Student: The target is a type II toxin-antitoxin system VapC family toxin from Jiella, possibly just one domain: MRLIGERLYLDANTIIGLLERSRPLRAAQSALMAAIAGGESFAVTSEIAVAECTTRPLREMNETLVEDYLRFVDRQLSQPPISVDRRIALAAARLRAATSMKLPDALHVACAELAGCTVFVSADQRVRLPASMRRVGFDDIGREAG

The starting design is an 84-residue minibinder: SLAEKFKKLLKDFKKKYGKYLKEDDEELRQAIRDEIVAIKEYIKLAKEGRVDEDAAWFLMRLARQNQKDIDKMVEEYERRKRRR

Here is the predicted structure of the unmutated complex.
Amino acid sequence: MRLIGERLYLDANTIIGLLERSRPLRAAQSALMAAIAGGESFAVTSEIAVAECTTRPLREMNETLVEDYLRFVDRQLSQPPISVDRRIALAAARLRAATSMKLPDALHVACAELAGCTVFVSADQRVRLPASMRRVGFDDIGREAG
Amino acid sequence: SLAEKFKKLLKDFKKKYGKYLKEDDEELRQAIRDEIVAIKEYIKLAKEGRVDEDAAWFLMRLARQNQKDIDKMVEEYERRKRRR
């Protein structure tokens, strides 16, 4: 697949869509998940996504789903979720100073940059990406887009 | 073994859903073909020793969710067929 061999950052909605989706994965989507699980592809997220993914399950007292998200984020990606520390906070501030990006979006982009990600897996067209990254929607994986 | 678990998963999946591969619903047919391809990839990775217990848990979770999604597609297909 074209994404195998790239460094991928997964936003929270991608992770939510993966674990709580209402339609089956296409073969290419499954192959990417298998490649990540098998160590062929690099994928990472951040502690911001952890907060975002677990909010509704916690509100609904869905302990099993909370554990599924944590297990996915902690164990199925190429490294632990990126922490929001001083370096990330300042990187996000620089992004916000240069754009109109909201703080959570800027934190995601800062984390993706820190990890050297070249693909930002997100359907959110409002997130302003640096030139080093391109956006790919998870629902578009496995489509021959024109 | 993990490979044997995924092989059983594939066998059971084909037994339950294989009959829909000839039905008049391309989305349903494609979803079933895609899942067969996916589980075969899981078997390959397991045989190569590239899947530990955590990865196996995740891939099995994906497969179970895909089956639930396909079940909904089957229910919708059968509903449409009855209305004609």
């Amino acid at each position: 697949m074209r994404l195998i061999g790239e460094r991928l950052y997964l936003d929270a909605n991608t992770i939510i869509g993966l674990l709580e989706r209402s339609r089956p994965l296409r073969a290419a989507q499954s192959a990417l998940m298998a490649a990540i699980a098998g160590g062929e592809s690099f994928a990472v997220t951040s502690e911001i996504a952890v907060a975002e993914c677990t909010t509704r399950p916690l509100r609904e007292m869905n302990e099993t789903l909370v554990e599924d998200y944590l297990r996915f984020v902690d164990r199925q990606l190429s490294q632990p979720p990126i922490s929001v520390d001083r370096r990330i906070a300042l990187a996000a501030a620089r992004l916000r100073a240069a754009t109109s990006m909201k703080l959570p979006d800027a934190l995601h982009v800062a984390c993706a940059e820190l990890a050297g990600c070249t693909v930002f897996v997100s359907a959110d067209q409002r997130v302003r990406l640096p030139a080093s990254m391109r956006r790919v929607g998870f629902d578009d994986i496995g489509r021959e887009a024109g | 073994s993990l490979a044997e678990k995924f092989k059983k998963l594939l066998k059971d999946f084909k037994k339950k859903y294989g009959k829909y591969l000839k039905e008049d619903d391309e989305e349903l047919r494609q979803a079933i073909r895609d899942e067969i391809v996916a589980i075969k990839e899981y078997i390959k990775l397991a045989k190569e020793g590239r899947v530990d217990e955590d990865a196996a848990w995740f891939l099995m979770r994906l497969a179970r969710q895909n089956q639930k999604d396909i079940d909904k597609m089957v229910e919708e297909y059968e509903r449409r067929k009855r209305r004609r």

Where do they meet?

Tutor: The binder's second and third helices cover the target's loop from R21 to R26 and the helix carrying A27, M33 and A34. The third also reaches the target's D68, R71 and R75. These structures are predicted, and every change in binding comes from a computational model assessing them, with nothing measured.

Student: Briefly, how does R to T at position 50 of the binder change binding?

Tutor: It leaves predicted binding as is. R50, in a binder loop, forms a salt bridge with the target's E40, while the short, neutral threonine only grazes target residues A37 and G38. That bridge seems dispensable. The starting design remains the current lead.

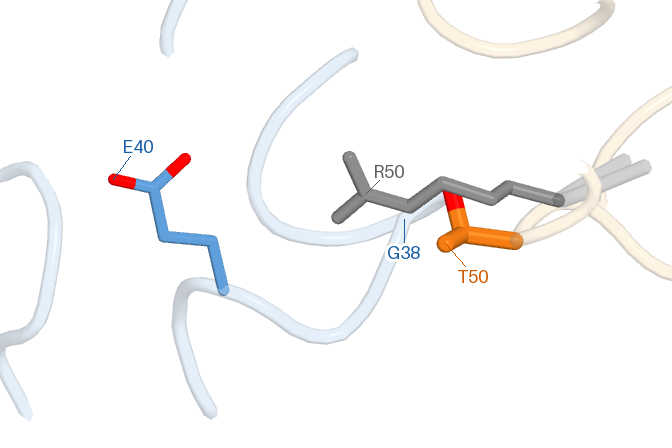
R to T at position 50, with the old side chain gray, the new one orange, and target G38 and E40 blue. Only one of the repeated predictions is pictured each time, with dashes for its possible hydrogen bonds; the description keeps to bonds found in a majority of the models.

Student: My colleague thinks D to N at position 69 binds more poorly than the current lead. Is that true?

Tutor: No, it is predicted to bind more strongly. This third-helix residue trades a salt bridge with the target's R21 for hydrogen bonds to the backbone of R21 and R23, still resting against S22 through P24. Unlike aspartate, asparagine can donate hydrogen bonds, which probably suits the loop's exposed backbone. This candidate becomes the current lead.

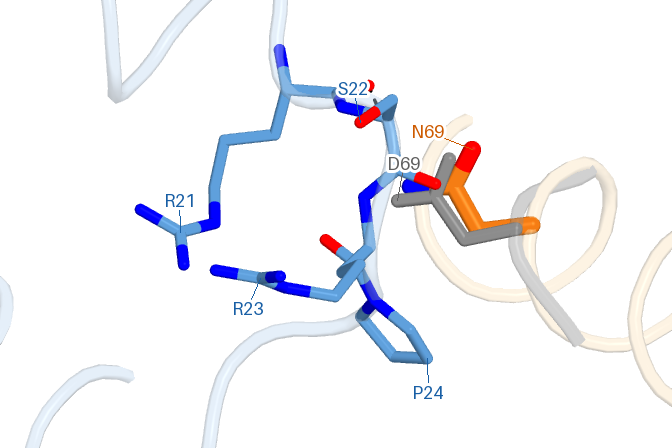
D to N at position 69, with target R21, S22, R23 and P24.

Student: Can I order W to Y at position 57 without worrying about losing binding?

Tutor: Yes, predicted binding holds steady. On the third helix, tryptophan lies against the target's D68 and R71, whereas tyrosine keeps only R71. The binder's Q65 gains hydrogen bonds, which may compensate for the smaller ring. The edit is not carried forward.

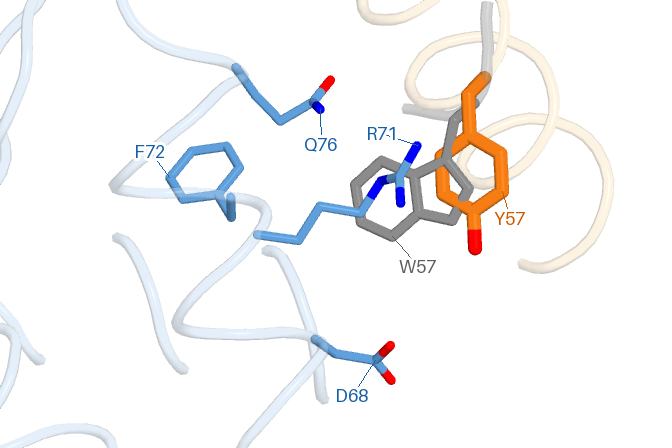
W to Y at position 57, with target D68 and R71.

Student: Suppose someone swaps D to S at position 54. Is that an upgrade?

Tutor: No, more of a wash in the model. This third-helix aspartate forms salt bridges with the target's R71 and R75. Serine loses both but adds a hydrogen bond to the target's Q76. Salt bridges exposed to water often contribute little, which may apply here. The current lead keeps D54.

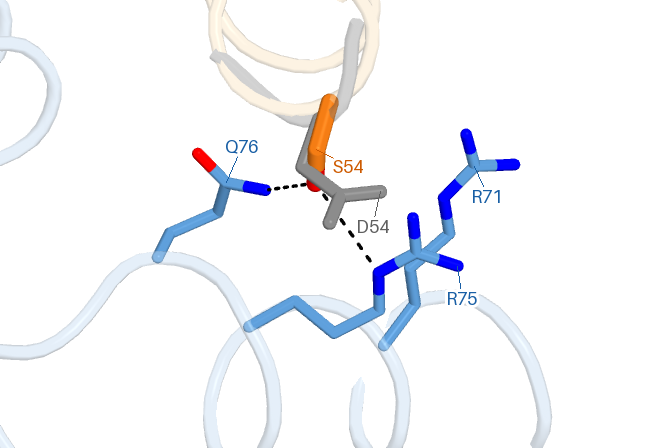
D to S at position 54, with target R71, R75 and Q76.

Student: Pick the word for binding after I to F at position 70: stronger or weaker?

Tutor: Weaker, by prediction. Both side chains reach from the third helix to the target's P24, but with phenylalanine the binder's V37, L59 and N66 each lose a contact. The bulky ring may keep the helices from settling closely, so I70 stays.

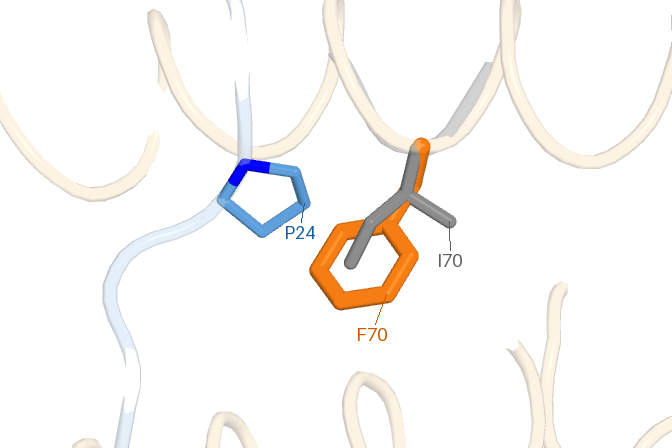
I to F at position 70, with target P24.

Student: Is the interaction likely to be reinforced by D to Q at position 34?

Tutor: No, it is predicted to be undermined. Glutamine keeps this second-helix position against the target's R26 and A27 and even adds a hydrogen bond to A27's backbone, while the binder's N66 stops packing against target L25. These contacts don't clearly explain the decline. D34 stays.

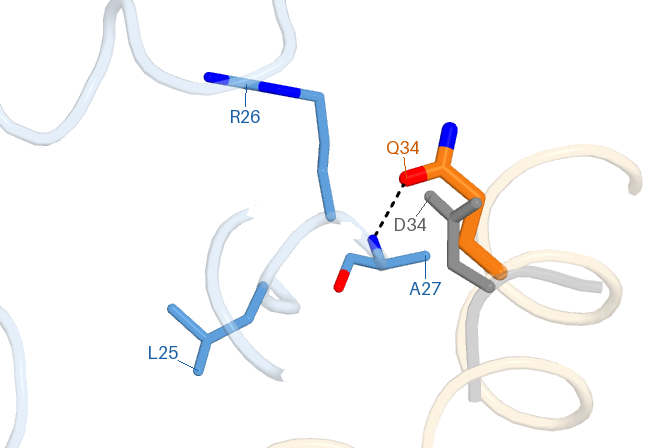
D to Q at position 34, with target L25, R26 and A27.

Student: What does F to N at position 58 do to binding?

Tutor: Computed binding is about unchanged. This third-helix phenylalanine nestles among the target's L18, M33, F72 and Q76, and the small, polar asparagine retains only Q76. Losing so much hydrophobic contact usually costs something, and new contacts from the binder's V51 and Q65 are at most a partial explanation. The current lead keeps F58.

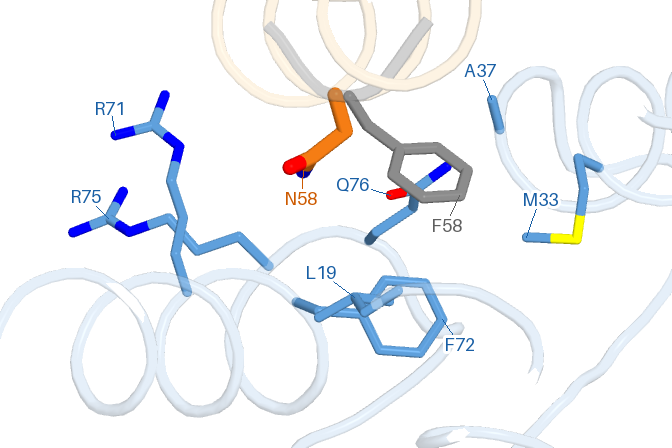
F to N at position 58, with target M33, F72 and Q76.

Student: My colleague expects poorer binding from N to L at position 66. What is your opinion?

Tutor: Predicted binding is comparable. On the third helix, asparagine hydrogen-bonds to the backbone of the target's L25. Leucine's side chain cannot, and lies along target S22, R23 and P24 instead. The binder also shifts, making new second-helix contacts that may offset the loss. The edit is set aside.

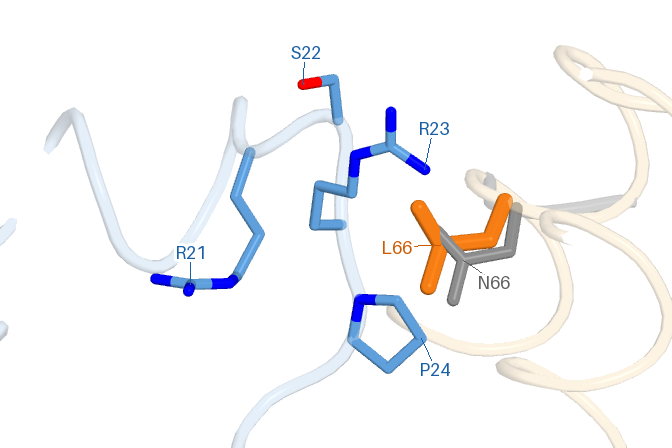
N to L at position 66, with the old binder laid onto the new pose beside target R21 through P24.

Student: Is Y to E at position 42 safe to order without losing binding?

Tutor: No, binding is expected to drop. This second-helix tyrosine covers the target's A34, while glutamate finds no lasting contact, and the binder's V37 and N66 lose some packing too. A charged group is probably a poor replacement for a ring over alanine's nonpolar methyl. Y42 stays.

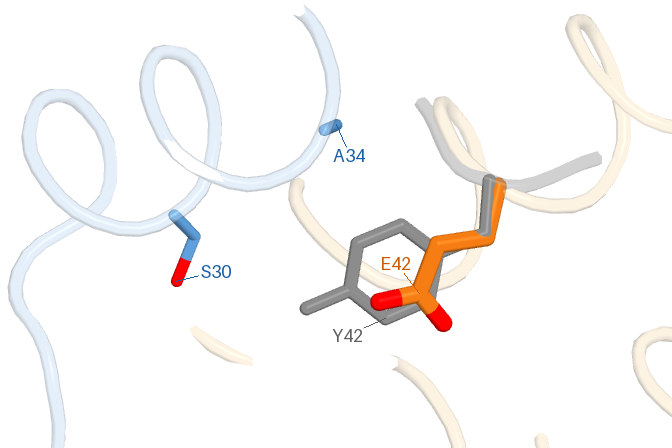
Y to E at position 42, with target S30 and A34.

Student: Would V to S at position 37 be an upgrade?

Tutor: No, the prediction is a wash. The binder's valine, on the second helix, rests on the target's A27, which serine hardly reaches. That small nonpolar contact seems to matter little by itself. The current lead is unchanged.

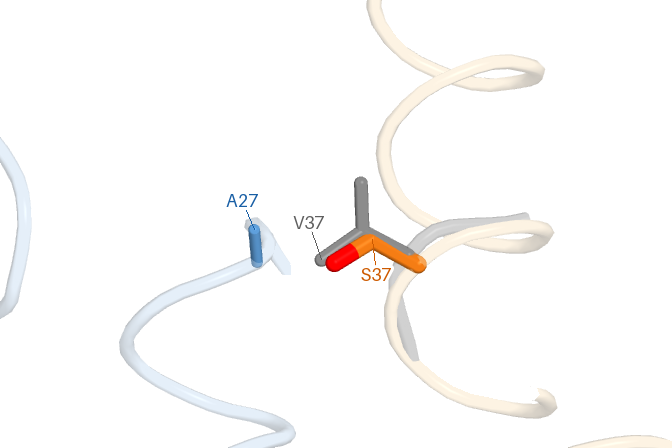
V to S at position 37, with target A27.

Student: Stronger or weaker with N to Q at position 66?

Tutor: Weaker in the model. Glutamine preserves the contacts with the target's P24 and L25, including the backbone hydrogen bond, but the binder's F58 and L62 both lose target L18. Perhaps holding that bond with a longer side chain displaces the third helix, a constraint leucine escapes. N66 stays.

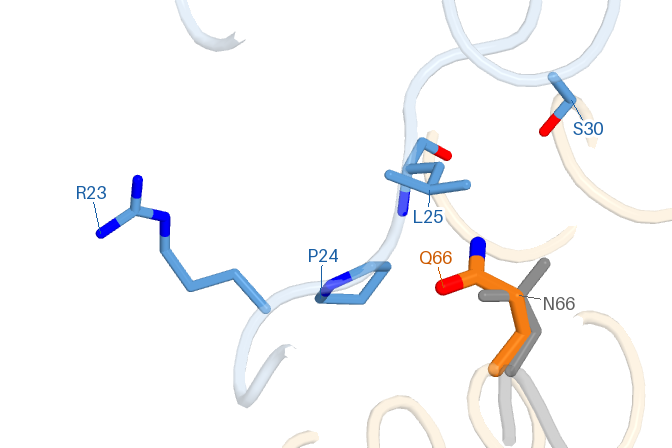
N to Q at position 66, with target P24 and L25.

Student: Is L to Y at position 59 likely to reinforce the interaction?

Tutor: No, the model leaves it about as is. Like leucine, tyrosine reaches from the third helix to the target's A34 and A37, and it adds a hydrogen bond to A34's backbone. However, the binder's Y42, L45 and A55 lose their contacts with those alanines, so gain and loss may cancel. L59 is kept.

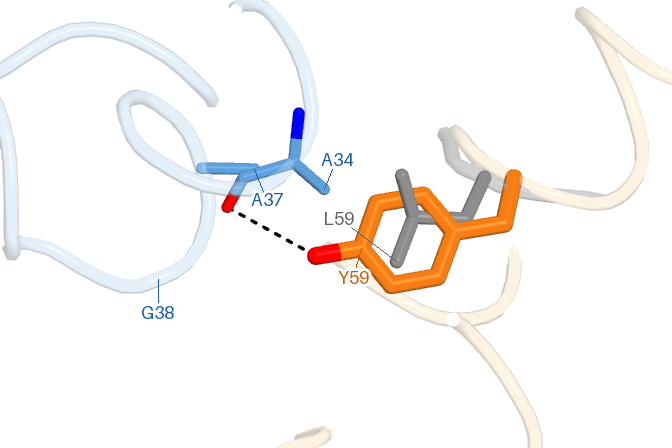
L to Y at position 59, with target A34, A37 and G38.

Student: How does L to I at position 45 change binding?

Tutor: Predicted binding stays level. Either isomer at this second-helix position touches the target's A34, and their similar size and nonpolar character probably make them interchangeable. This candidate does not replace the current lead.

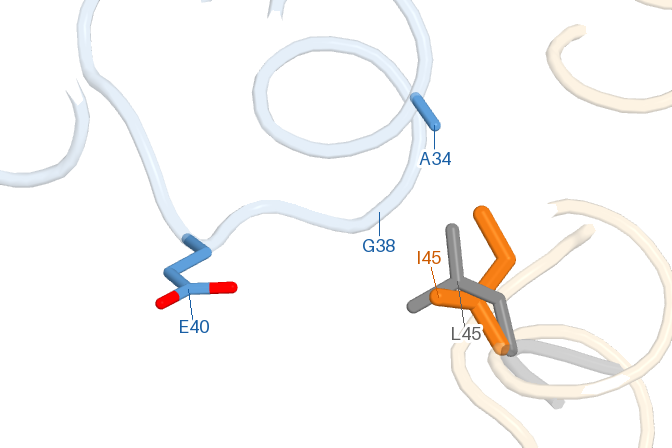
L to I at position 45, with target A34, G38 and E40.

Student: Does A to G at position 55 bind more poorly, as my colleague suspects?

Tutor: No, computed binding is comparable. Removing this third-helix methyl group loses the contact with the target's A37, leaving only a faint brush with its Q76. Glycine can also destabilize helices, but no net penalty shows here. A55 remains.

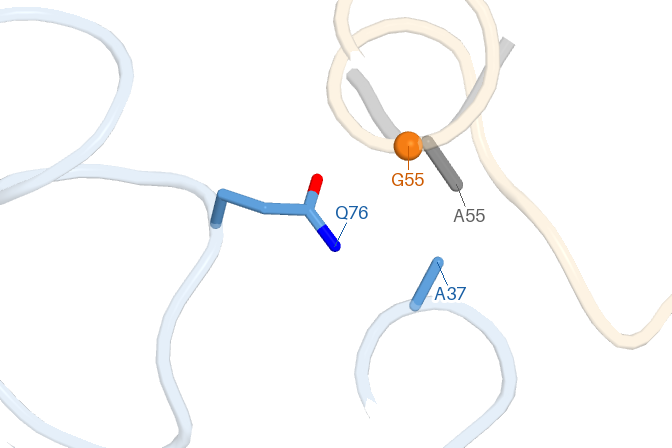
A to G at position 55, with target A37 and Q76.

Student: Can I order I to W at position 70 and count on keeping binding?

Tutor: No, predicted binding drops sharply. Tryptophan still meets the target's P24, as isoleucine does, but the binder's A31, V37 and L59 come away from target P24, A27 and A34, respectively. It is larger than phenylalanine and fares worse, suggesting limited room beside that proline. I70 stays.

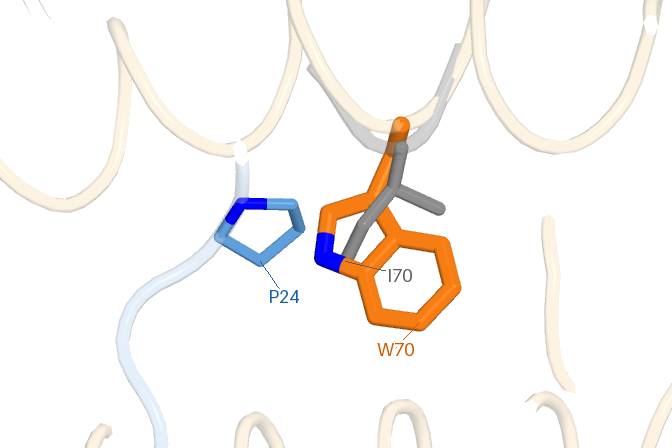
I to W at position 70, with target P24.

Student: Suppose the edit is A to S at position 38. An upgrade?

Tutor: No, about even in the model. This second-helix alanine only skims the target's S30, while serine hydrogen-bonds to it. Both hydroxyls presumably give up bonds to water in exchange, leaving little net gain. The edit is not kept.

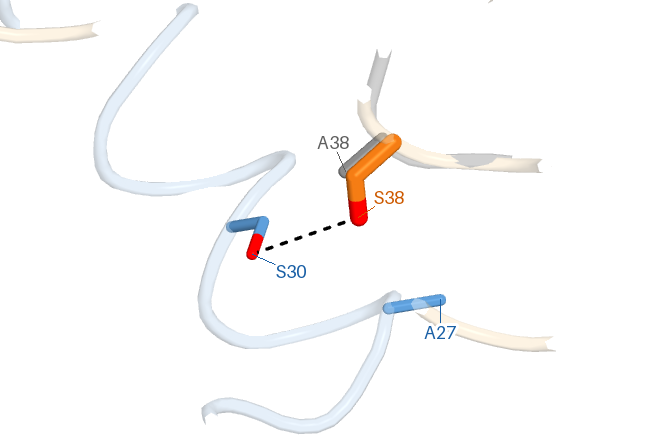
A to S at position 38, with target A27 and S30.

Student: Which word fits R to K at position 50, stronger or weaker?

Tutor: Stronger, by prediction. Lysine keeps the binder loop's salt bridge with the target's E40 and adds packing against G38 and E40. Since threonine loses the bridge without apparent cost, the benefit probably comes from closer fit more than charge alone. This candidate, which also carries N69, becomes the current lead.

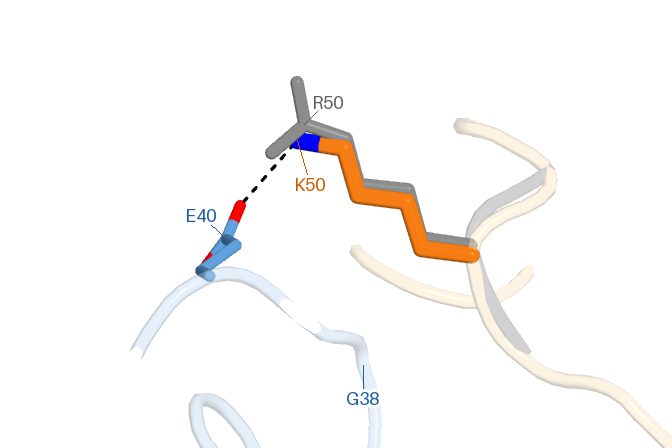
R to K at position 50, with target G38 and E40.

Student: Should R to Y at position 61 reinforce the interaction?

Tutor: No, it is expected to stay much the same. On the third helix, both residues hydrogen-bond to the backbone of the target's L19 and lie against its L19 and D68. Tyrosine forfeits the salt bridge with D68, so reach and hydrogen bonding may suffice here. R61 stays.

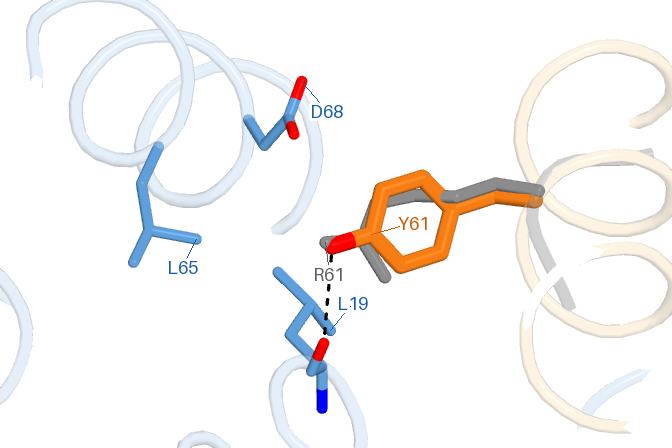
R to Y at position 61, with target L19, L65 and D68.

Student: Briefly, what does L to Y at position 45 do to binding?

Tutor: It leaves modelled binding as is. Tyrosine extends leucine's contact with the target's A34 to A35 and E40, and the binder's E41 and E48 no longer sit near E40's like charge. Both changes look helpful, so the contacts don't explain the tie. L45 stays.

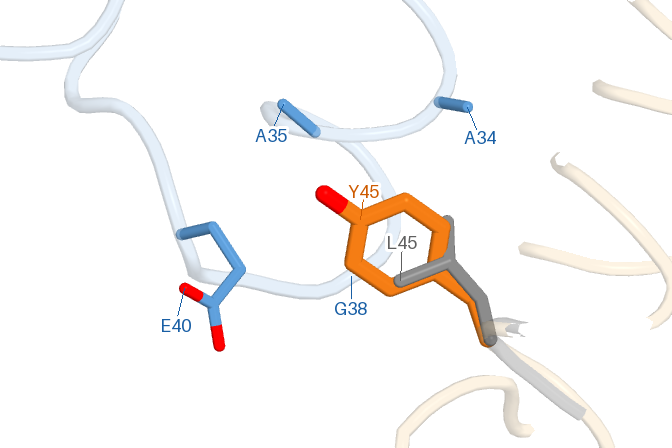
L to Y at position 45, with target A34, A35, G38 and E40.

Student: Which design comes out best overall?

Tutor: The one with D to N at position 69 and R to K at position 50. It has a confidently modelled interface and is predicted to bind better than the start: SLAEKFKKLLKDFKKKYGKYLKEDDEELRQAIRDEIVAIKEYIKLAKEGKVDEDAAWFLMRLARQNQKNIDKMVEEYERRKRRR

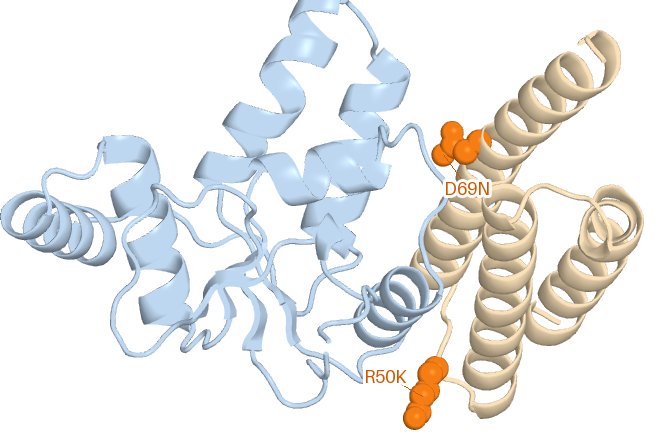
The final complex, with the target pale blue, the binder pale orange, and the binder's edited K50 and N69 as orange spheres.

Student: So what does this target want from a binder?

Tutor: The predictions favor a close fit around the target's P24 loop, with the binder's N69 hydrogen-bonding to its backbone, a compact I70 against the proline, and D34 and N66 retained. Along the neighbouring target helix, they favor the binder's aromatic Y42 over target A34, and lysine at position 50 against target G38 and E40.

They tolerate the individual edits tried at binder positions 37, 38, 45, 54, 55, 57, 58, 59 and 61, so an added or lost contact alone is a poor guide. They disfavor glutamine at 34 or 66, glutamate at 42, and large aromatic rings at 70, especially tryptophan.